Reshaping a helical minibinder for a tail assembly chaperone

A lone tryptophan marks the binding site on this tail assembly chaperone, sitting in a loop beside a largely hydrophobic surface built from helices.

The target sequence is: MAAASAKKNDATGTPTPVEFNGETYTVPPADDWDIDVLEAIDDQRITHALKALLGEGQYKTFRTHNRKVTALGDFMNAAQEAVKAGNS

The starting 71-residue minibinder is: SREKLRTKTALLTAEMYARFLQAQSKNGAGDPEETEKAKAELRKESEKHLAETTDPEIKRMIKKILSILAS

A model of the two together, with the target as the first chain:
């Protein structure tokens, strides 16, 4: 009976799906961000921040399909738009 | 709150984007016209959001984005 957060209908804190170049990634809600993400952002280490945000599995998938530097910016723009749109 | 959490998530993601755009400008990477257009759009959205919010934490996060874009 300890099902206080067992159902997905507990939508607060649900990761946001981000469609990008044929793959779907998830961006966790801010409360779940690893502190390493925030530290990397402050240090202007963008790839470190993205790796910490997506986690090793998703980042490996991202790097497999997206080898150009411009994809980093395009992904971050798509991610911030998806988070805003997913909450309308 | 749920709304605040979504807002913080969007703002942290936008902060990452702002850092990328500023680095692109400083290094002369990419198409400079497209980079400056993206920075201007993010700045305009951020200024609108700043005017609409009363939460001091959210204001601080928006001001950080604006500071990055201005640097």

Every complex here is a model, and every outcome is computed rather than measured.

The binder lays its first helix across the site, with Thr9, Leu12 and Met16 against the target's Trp33, and Met16, Tyr17 and Phe20 around the target's Met76. Throughout, swapped residues belong to the binder and the partners they touch belong to the target.

The first variant has tyrosine in place of Arg2, valine in place of Phe20 and glutamate in place of Lys64. Arg2 grazes the target, Phe20 covers Val69, Leu72, Gly73 and Met76, and Lys64, on the third helix, pairs with Asp42. Predicted binding is about unchanged, so the start remains the running best. Valine gives up Val69 and Met76 but finds Ile46, perhaps in compensation, and the lost salt bridge looks dispensable.

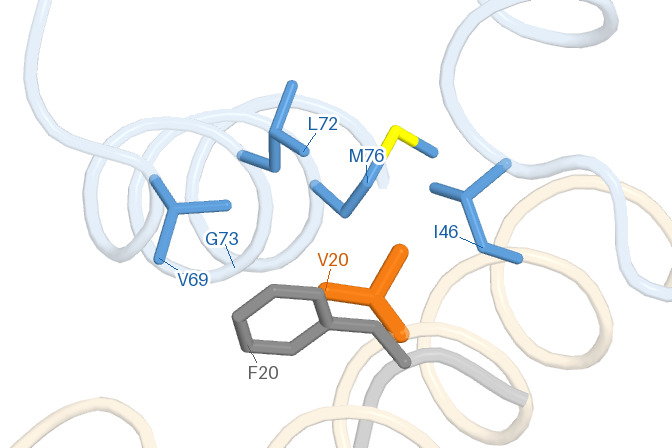
Valine (orange) in place of Phe20 (gray), with target Ile46, Val69, Leu72, Gly73 and Met76 in blue. These views use one predicted model apiece and draw its polar contacts as dashes; a bond that most other predictions lack is treated as absent in the text.

Next come histidine in place of Arg6, which touches Asn87, valine in place of Met16, and lysine in place of Phe20. Met16 reaches among Trp33, Ile41, Ala49, Leu50, Leu53 and Met76. This is a far poorer predicted binder, with no reliable placement on the target. Shortening one hydrophobic anchor while charging its neighbor probably undermines the core.

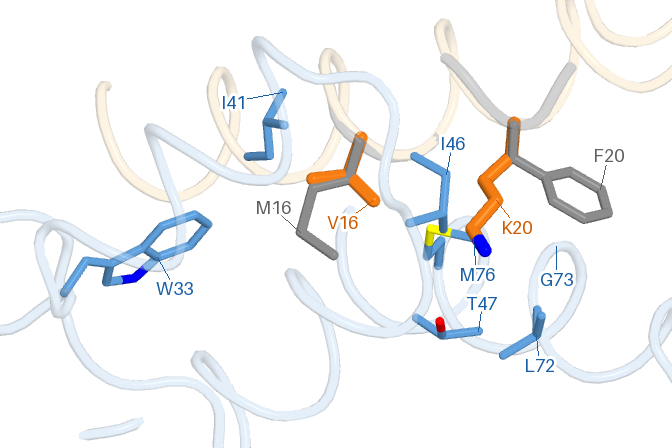
Valine in place of Met16 and lysine in place of Phe20, laid onto the earlier pose near target Trp33, Ile41 and Met76.

Another variant puts valine in place of Thr9, tryptophan in place of Leu12 and leucine in place of Glu15. Thr9 hydrogen-bonds to the Ala30 backbone, Leu12 rests on Trp33 and Leu38, and Glu15 meets Ile41. The predicted effect is strongly negative, and the binder's position becomes uncertain. Valine lacks threonine's hydroxyl, and an indole may be too bulky beside Trp33.

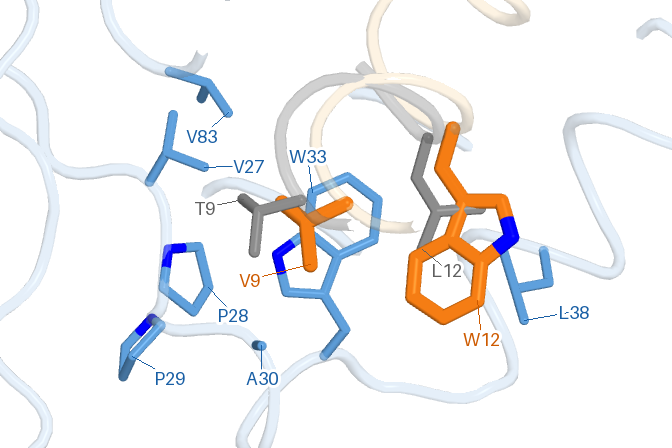
Valine in place of Thr9 and tryptophan in place of Leu12, near target Ala30, Trp33 and Leu38.

Now take isoleucine in place of Thr13, with tyrosine in place of both Glu15 and Arg19. Thr13 touches Ala79 and Gln80, Glu15 lies on Ile41 near the like-charged Asp42, and Arg19 meets Gln44. The modelled interface improves greatly, making this the running best. Ile13 adds Trp33 and Met76, Tyr19 adds Ile41 and Ile46, and Tyr15 keeps Ile41. Fuller hydrophobic coverage is the likely reason, though no single swap can claim it.

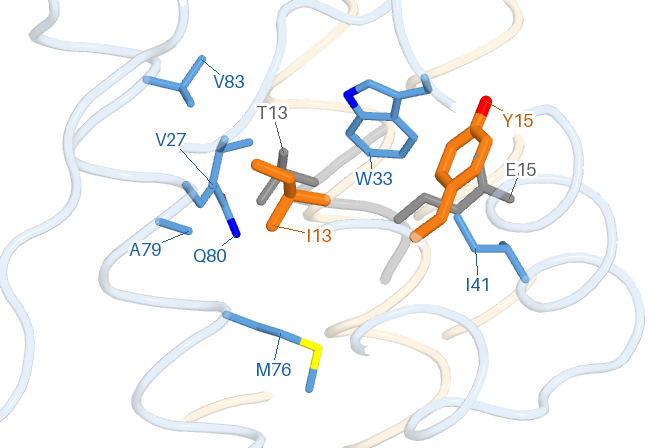
Isoleucine in place of Thr13 and tyrosine in place of Glu15, with target Trp33, Ile41, Met76 and Gln80.

Onto that design go valine in place of Arg2, leucine in place of Ala10 and isoleucine in place of Lys64. Here Arg2 touches Thr12, Ala10 sits against Val83 and Lys84, and Lys64 pairs with Asp42. The set is predicted to be very harmful. Leu10 adds Gln80, but the other two positions disengage, and binder Thr9 and Leu12 lose Trp33 and Leu38 respectively. The larger side chain at position 10 may nudge the helix out of its seat.

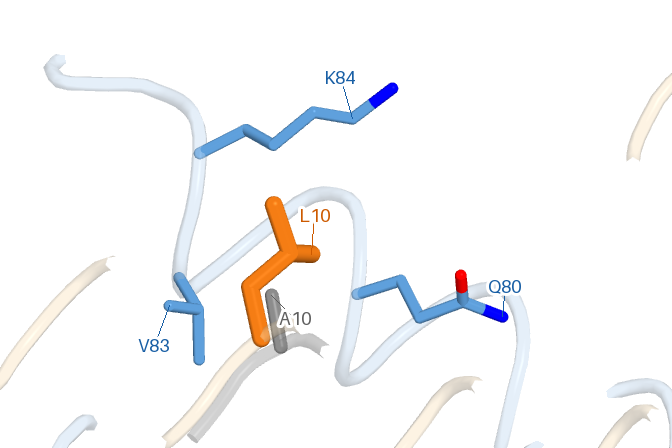
Leucine in place of Ala10, beside target Gln80, Val83 and Lys84.

The next variant has tyrosine in place of each of Ala10, Met16 and Gln24, which respectively lie against Val83, fill the hollow by Leu50 and brush Val69. The modelled interface deteriorates sharply. Tyr16 makes backbone hydrogen bonds to Ile46 and Leu50, and Tyr24 to Thr70, yet the same Trp33 and Leu38 contacts disappear. New bonds apparently cannot pay for a disturbed fit.

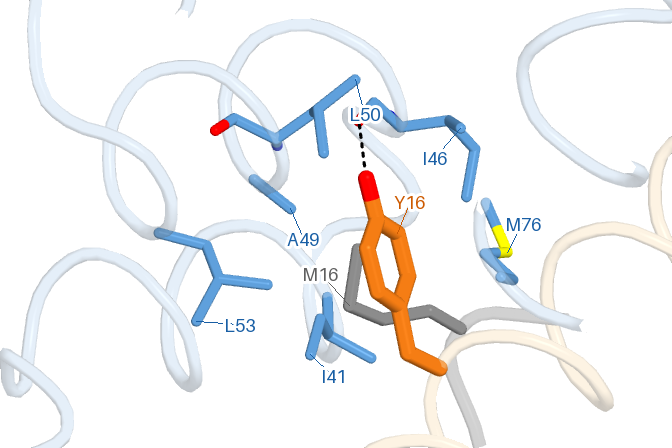
Tyrosine in place of Met16, among target Ile41, Ile46, Leu50 and Met76.

Then come proline in place of Arg2, glycine in place of Lys8 and tryptophan in place of Tyr17. Arg2 meets Thr12, Lys8 skims Ala30 and Asp31, and Tyr17 lies over Gly73, Met76 and Asn77. The result is a much poorer predicted binder. Trp17 trades Gly73 for Gln80, and binder Thr9 and Leu12 again lose contacts. Either the larger ring or a helix-loosening glycine could be responsible.

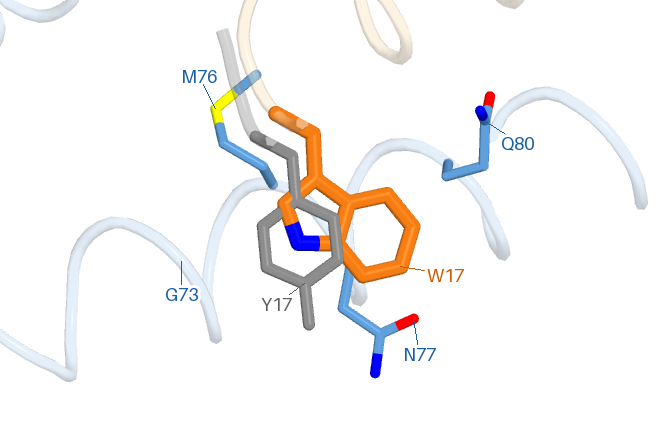
Tryptophan in place of Tyr17, with target Gly73, Met76, Asn77 and Gln80.

Consider serine in place of Ala10 and, on the second helix, glutamine in place of Glu45 and lysine in place of Ser46. Ala10 touches Val83 and Lys84, Glu45 pairs with Lys84 but lies near Glu81, and Ser46 has no regular partner. The predicted effect is positive, and this becomes the running best. Ser10 keeps alanine's contacts and hydrogen-bonds to the Gln80 backbone, Gln45 bonds to Gln80 and Glu81, and Lys46 also bonds to Gln80. This network plausibly outweighs losing the salt bridge and bringing Lys46 close to the target's Lys84.

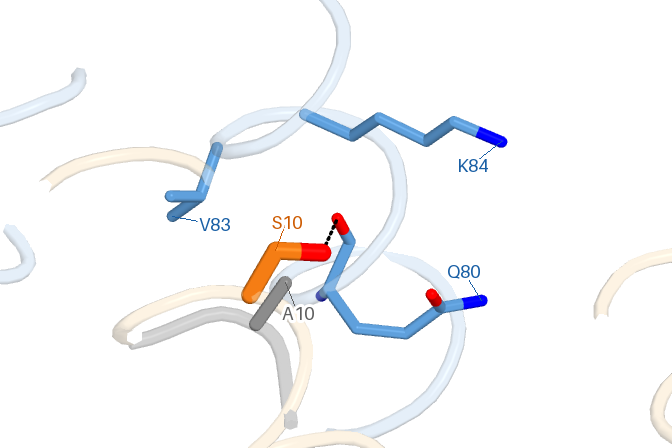
Serine in place of Ala10, beside target Gln80, Val83 and Lys84.

That design then receives glutamate in place of Tyr15, which rests on Ile41, plus arginine in place of Gln22 and methionine in place of the loop residue Ala29, both without steady partners. It is a better predicted binder and takes over as the running best. Arg22 hydrogen-bonds to Gln44, Met29 reaches Val69, and the restored Glu15 still touches Ile41. The gain may come from extending the rim of the interface.

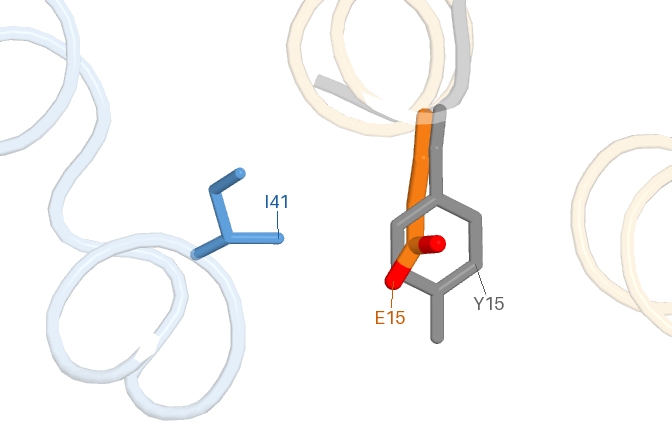
Glutamate in place of Tyr15, against target Ile41.

In the core, a variant tries alanine in place of Leu12, glutamate in place of Met16 and phenylalanine in place of Tyr19. Leu12 covers Trp33 and Leu38, Met16 occupies its hollow, and Tyr19 spans Ile41, Gln44 and Ile46. The swaps are predicted to be severely harmful, and no dependable binding arrangement emerges. Burying a carboxylate while stripping packing from Trp33 is the probable cause.

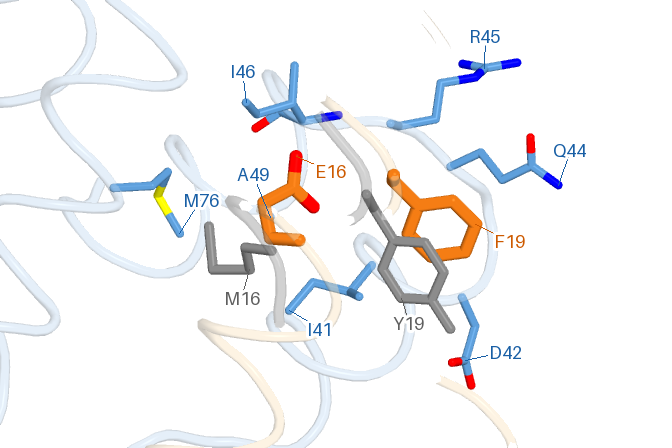
Glutamate in place of Met16 and phenylalanine in place of Tyr19, near target Ile41, Gln44, Ile46 and Met76.

Phenylalanine in place of Tyr19 appears again, with serine in place of Met16 and leucine in place of Lys64. Met16 touches Ile41, Ala49, Leu50 and Met76, while Lys64 now has no lasting partner. The modelled interface deteriorates. Ser16 retains only Ile41, Phe19 only Gln44, and binder Phe20 loses Leu72 and Met76. Serine presumably leaves the hollow underfilled.

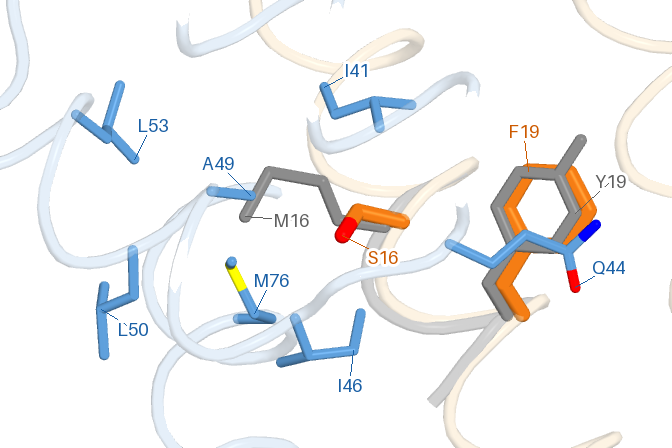
Serine in place of Met16 and phenylalanine in place of Tyr19, with target Ile41, Gln44, Leu50 and Met76.

At the edges, take tyrosine in place of Arg6, methionine in place of Arg22 and asparagine in place of the unengaged Lys64. Arg6 lies on Val83 and Gly86, and Arg22 bonds to Gln44. The combination is predicted to be harmless, without displacing the running best. Tyr6 keeps Val83, touches Asn87 and hydrogen-bonds to Thr14, which may offset the lost Gln44 bond.

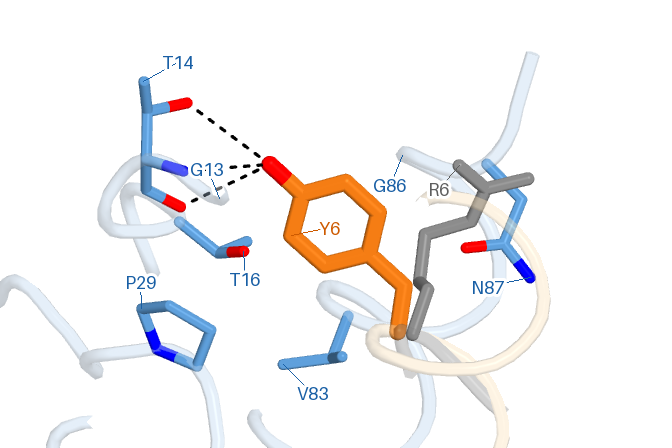
Tyrosine in place of Arg6, near target Thr14, Val83, Gly86 and Asn87.

A further variant has proline in place of that same Arg6, arginine in place of Gln24 and valine in place of Leu42. Gln24 only brushes Val69 and Thr70, as Leu42 does Gln80. The predicted effect is negative. Pro6 touches just Asn87, Arg24 stays marginal, Val42 disengages, and binder Gln45 loses its Gln80 bond. Weaker coverage of Val83 and Gln80 could explain this, as could proline's poor fit in helices.

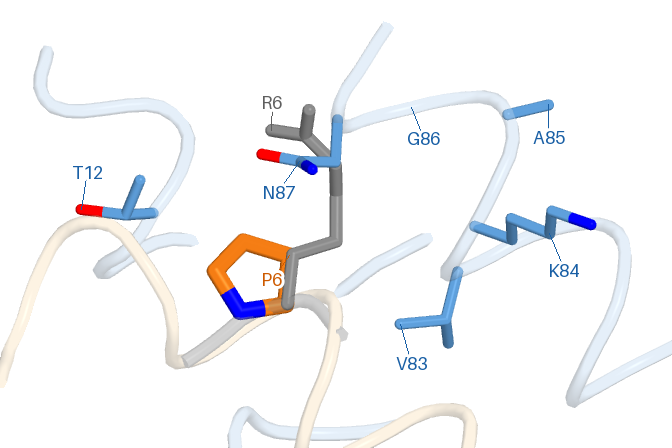
Proline in place of Arg6, near target Val83, Gly86 and Asn87.

Next is phenylalanine in place of Leu5, with isoleucine in place of both Gln24 and Gln45. Leu5 rests on Pro29 and Asp31, Gln24 skims Val69, and Gln45 bonds to Gln80 and Glu81. This gives a far poorer predicted binder. Phe5 loses Pro29, Ile24 remains peripheral, and Ile45 cannot make glutamine's hydrogen bonds, so two separate patches probably weaken together.

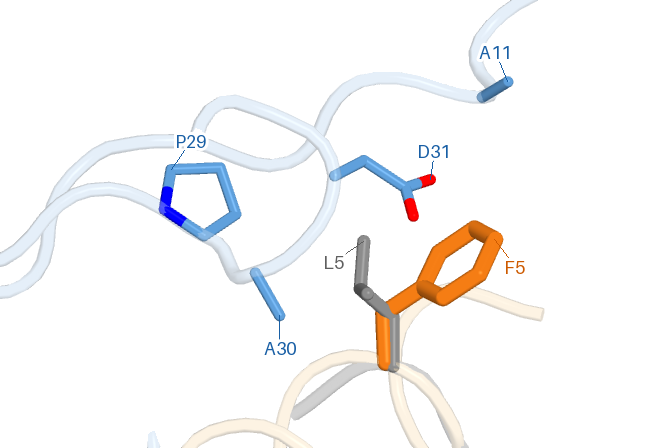
Phenylalanine in place of Leu5, by target Pro29, Ala30 and Asp31.

Another combines histidine in place of Ala14, threonine in place of Phe20 and leucine in place of Lys46. Ala14 and Lys46 both meet Gln80, while Phe20 covers Ile46, Val69, Leu72, Gly73 and Met76. The modelled interface deteriorates greatly. Thr20 keeps only Leu72 and Gly73, and although His14 bonds to Gln80, Leu46 disengages and binder Ser10 loses its contacts. Since valine was tolerated at position 20 earlier, the disrupted polar network may matter as much as the missing ring.

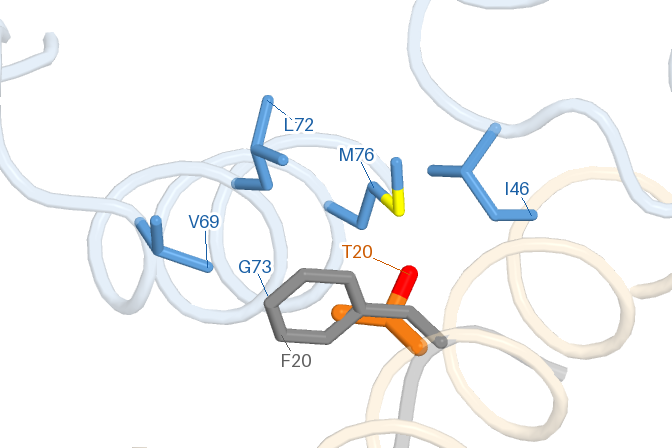
Threonine in place of Phe20, with target Ile46, Val69, Leu72, Gly73 and Met76.

Then we have arginine in place of Leu12, leucine in place of Tyr17 and tyrosine in place of Arg22. Leu12 touches Trp33 and Leu38, Tyr17 covers Gly73, Met76 and Asn77, and Arg22 bonds to Gln44. Together they are predicted to be harmful. Leu17 preserves tyrosine's partners, but Arg12 loses Leu38 and Tyr22 loses Gln44. A charge likely suits the hydrophobic patch by Trp33 poorly.

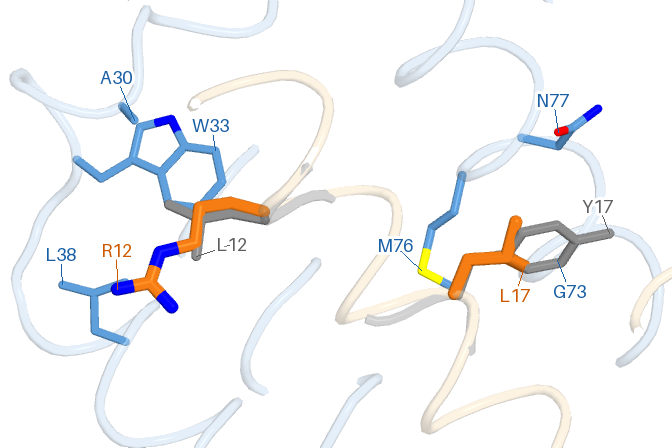
Leucine in place of Tyr17 and arginine in place of Leu12, with target Trp33, Leu38, Met76 and Asn77.

Now consider tyrosine in place of Arg2, alanine in place of Arg6 and lysine in place of Ala14. Arg2 grazes Asn9 and Ala11, Arg6 covers Val83 and Gly86, and Ala14 abuts Gln80. The predicted effect is strongly negative. Tyr2 settles on Ala11, but Ala6 hardly reaches Val83, and binder Gln45 loses its hydrogen bonds. Lys14 still touches Gln80 and may crowd the network there.

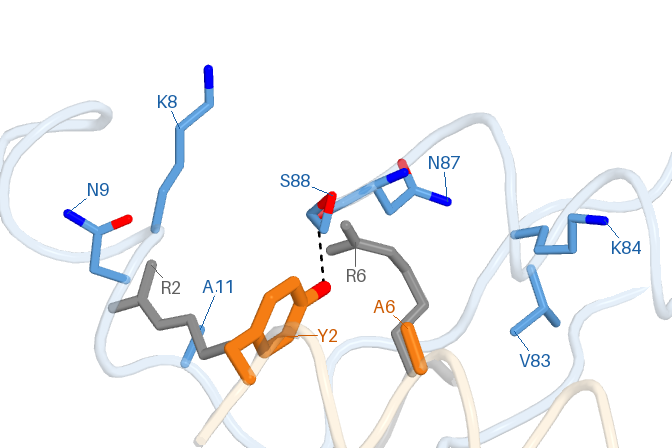
Alanine in place of Arg6 and tyrosine in place of Arg2, near target Asn9, Ala11 and Val83.

Another variant carries arginine in place of Thr9, lysine in place of Ile13 and tyrosine in place of His49. Thr9 bonds to the Ala30 backbone, Ile13 nestles among Trp33, Leu53, Met76, Ala79 and Gln80, and His49 brushes Lys84. It is a much poorer predicted binder, whose placement cannot be trusted. Long, charged side chains probably cannot be accommodated in these snug, largely nonpolar positions.

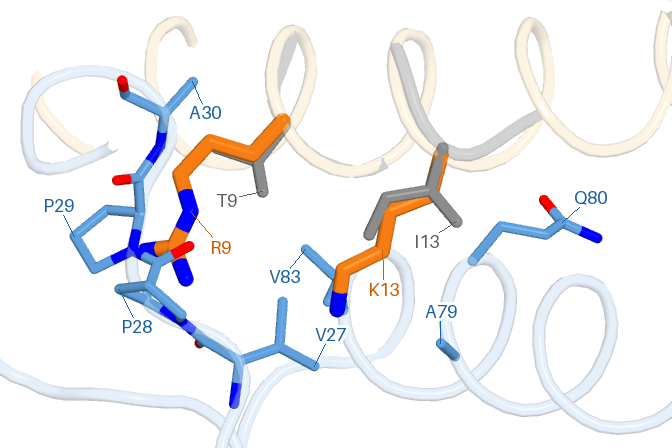
Lysine in place of Ile13 and arginine in place of Thr9, laid onto the earlier pose near target Pro29, Ala30, Ala79 and Val83.

The best design overall carries Ser10, Ile13, Tyr19, Arg22, Met29, Gln45 and Lys46, with position 15 back at its original glutamate. It is a far better predicted binder than the start, and its interface is modelled with confidence.

Its sequence is: SREKLRTKTSLLIAEMYAYFLRAQSKNGMGDPEETEKAKAELRKQKEKHLAETTDPEIKRMIKKILSILAS

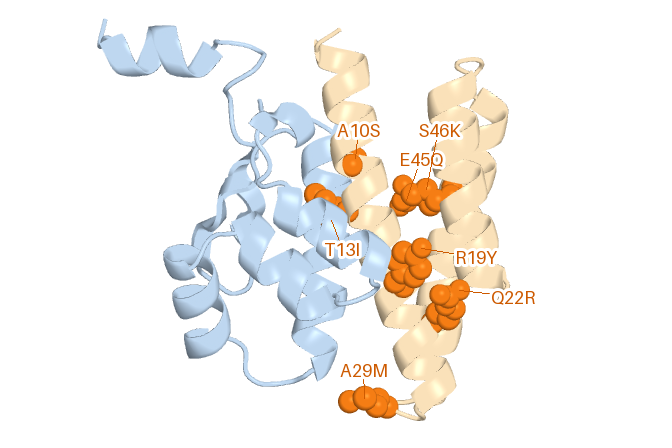
The whole final complex, with the target pale blue, the binder pale orange and side chains that differ from the start as orange spheres.

For this target, the predictions favor a hydrophobic stripe along the binder's first helix: leucine at 12 and isoleucine at 13 against the target's Trp33, a flexible methionine at 16, and aromatic rings at 17, 19 and 20 over the surface around the target's Ile46 and Met76. Binder Leu5 and Thr9 hold the loop around the target's Ala30. Near the target's Gln80, they favor small residues at 10 and 14, with hydrogen bonds from binder Ser10, Gln45 and Lys46. At the rim, binder Arg22 and Met29 extend the contact, position 6 accepts arginine or tyrosine, and position 15 accepts glutamate or tyrosine.

Because the swaps came in groups, individual preferences remain inferences. With that caution, the predictions favor avoiding charge at binder positions 9, 12, 13, 16 and 20, bulk at 10 and 14, shorter or aromatic replacements at 16, and nonpolar side chains at 45 and 46.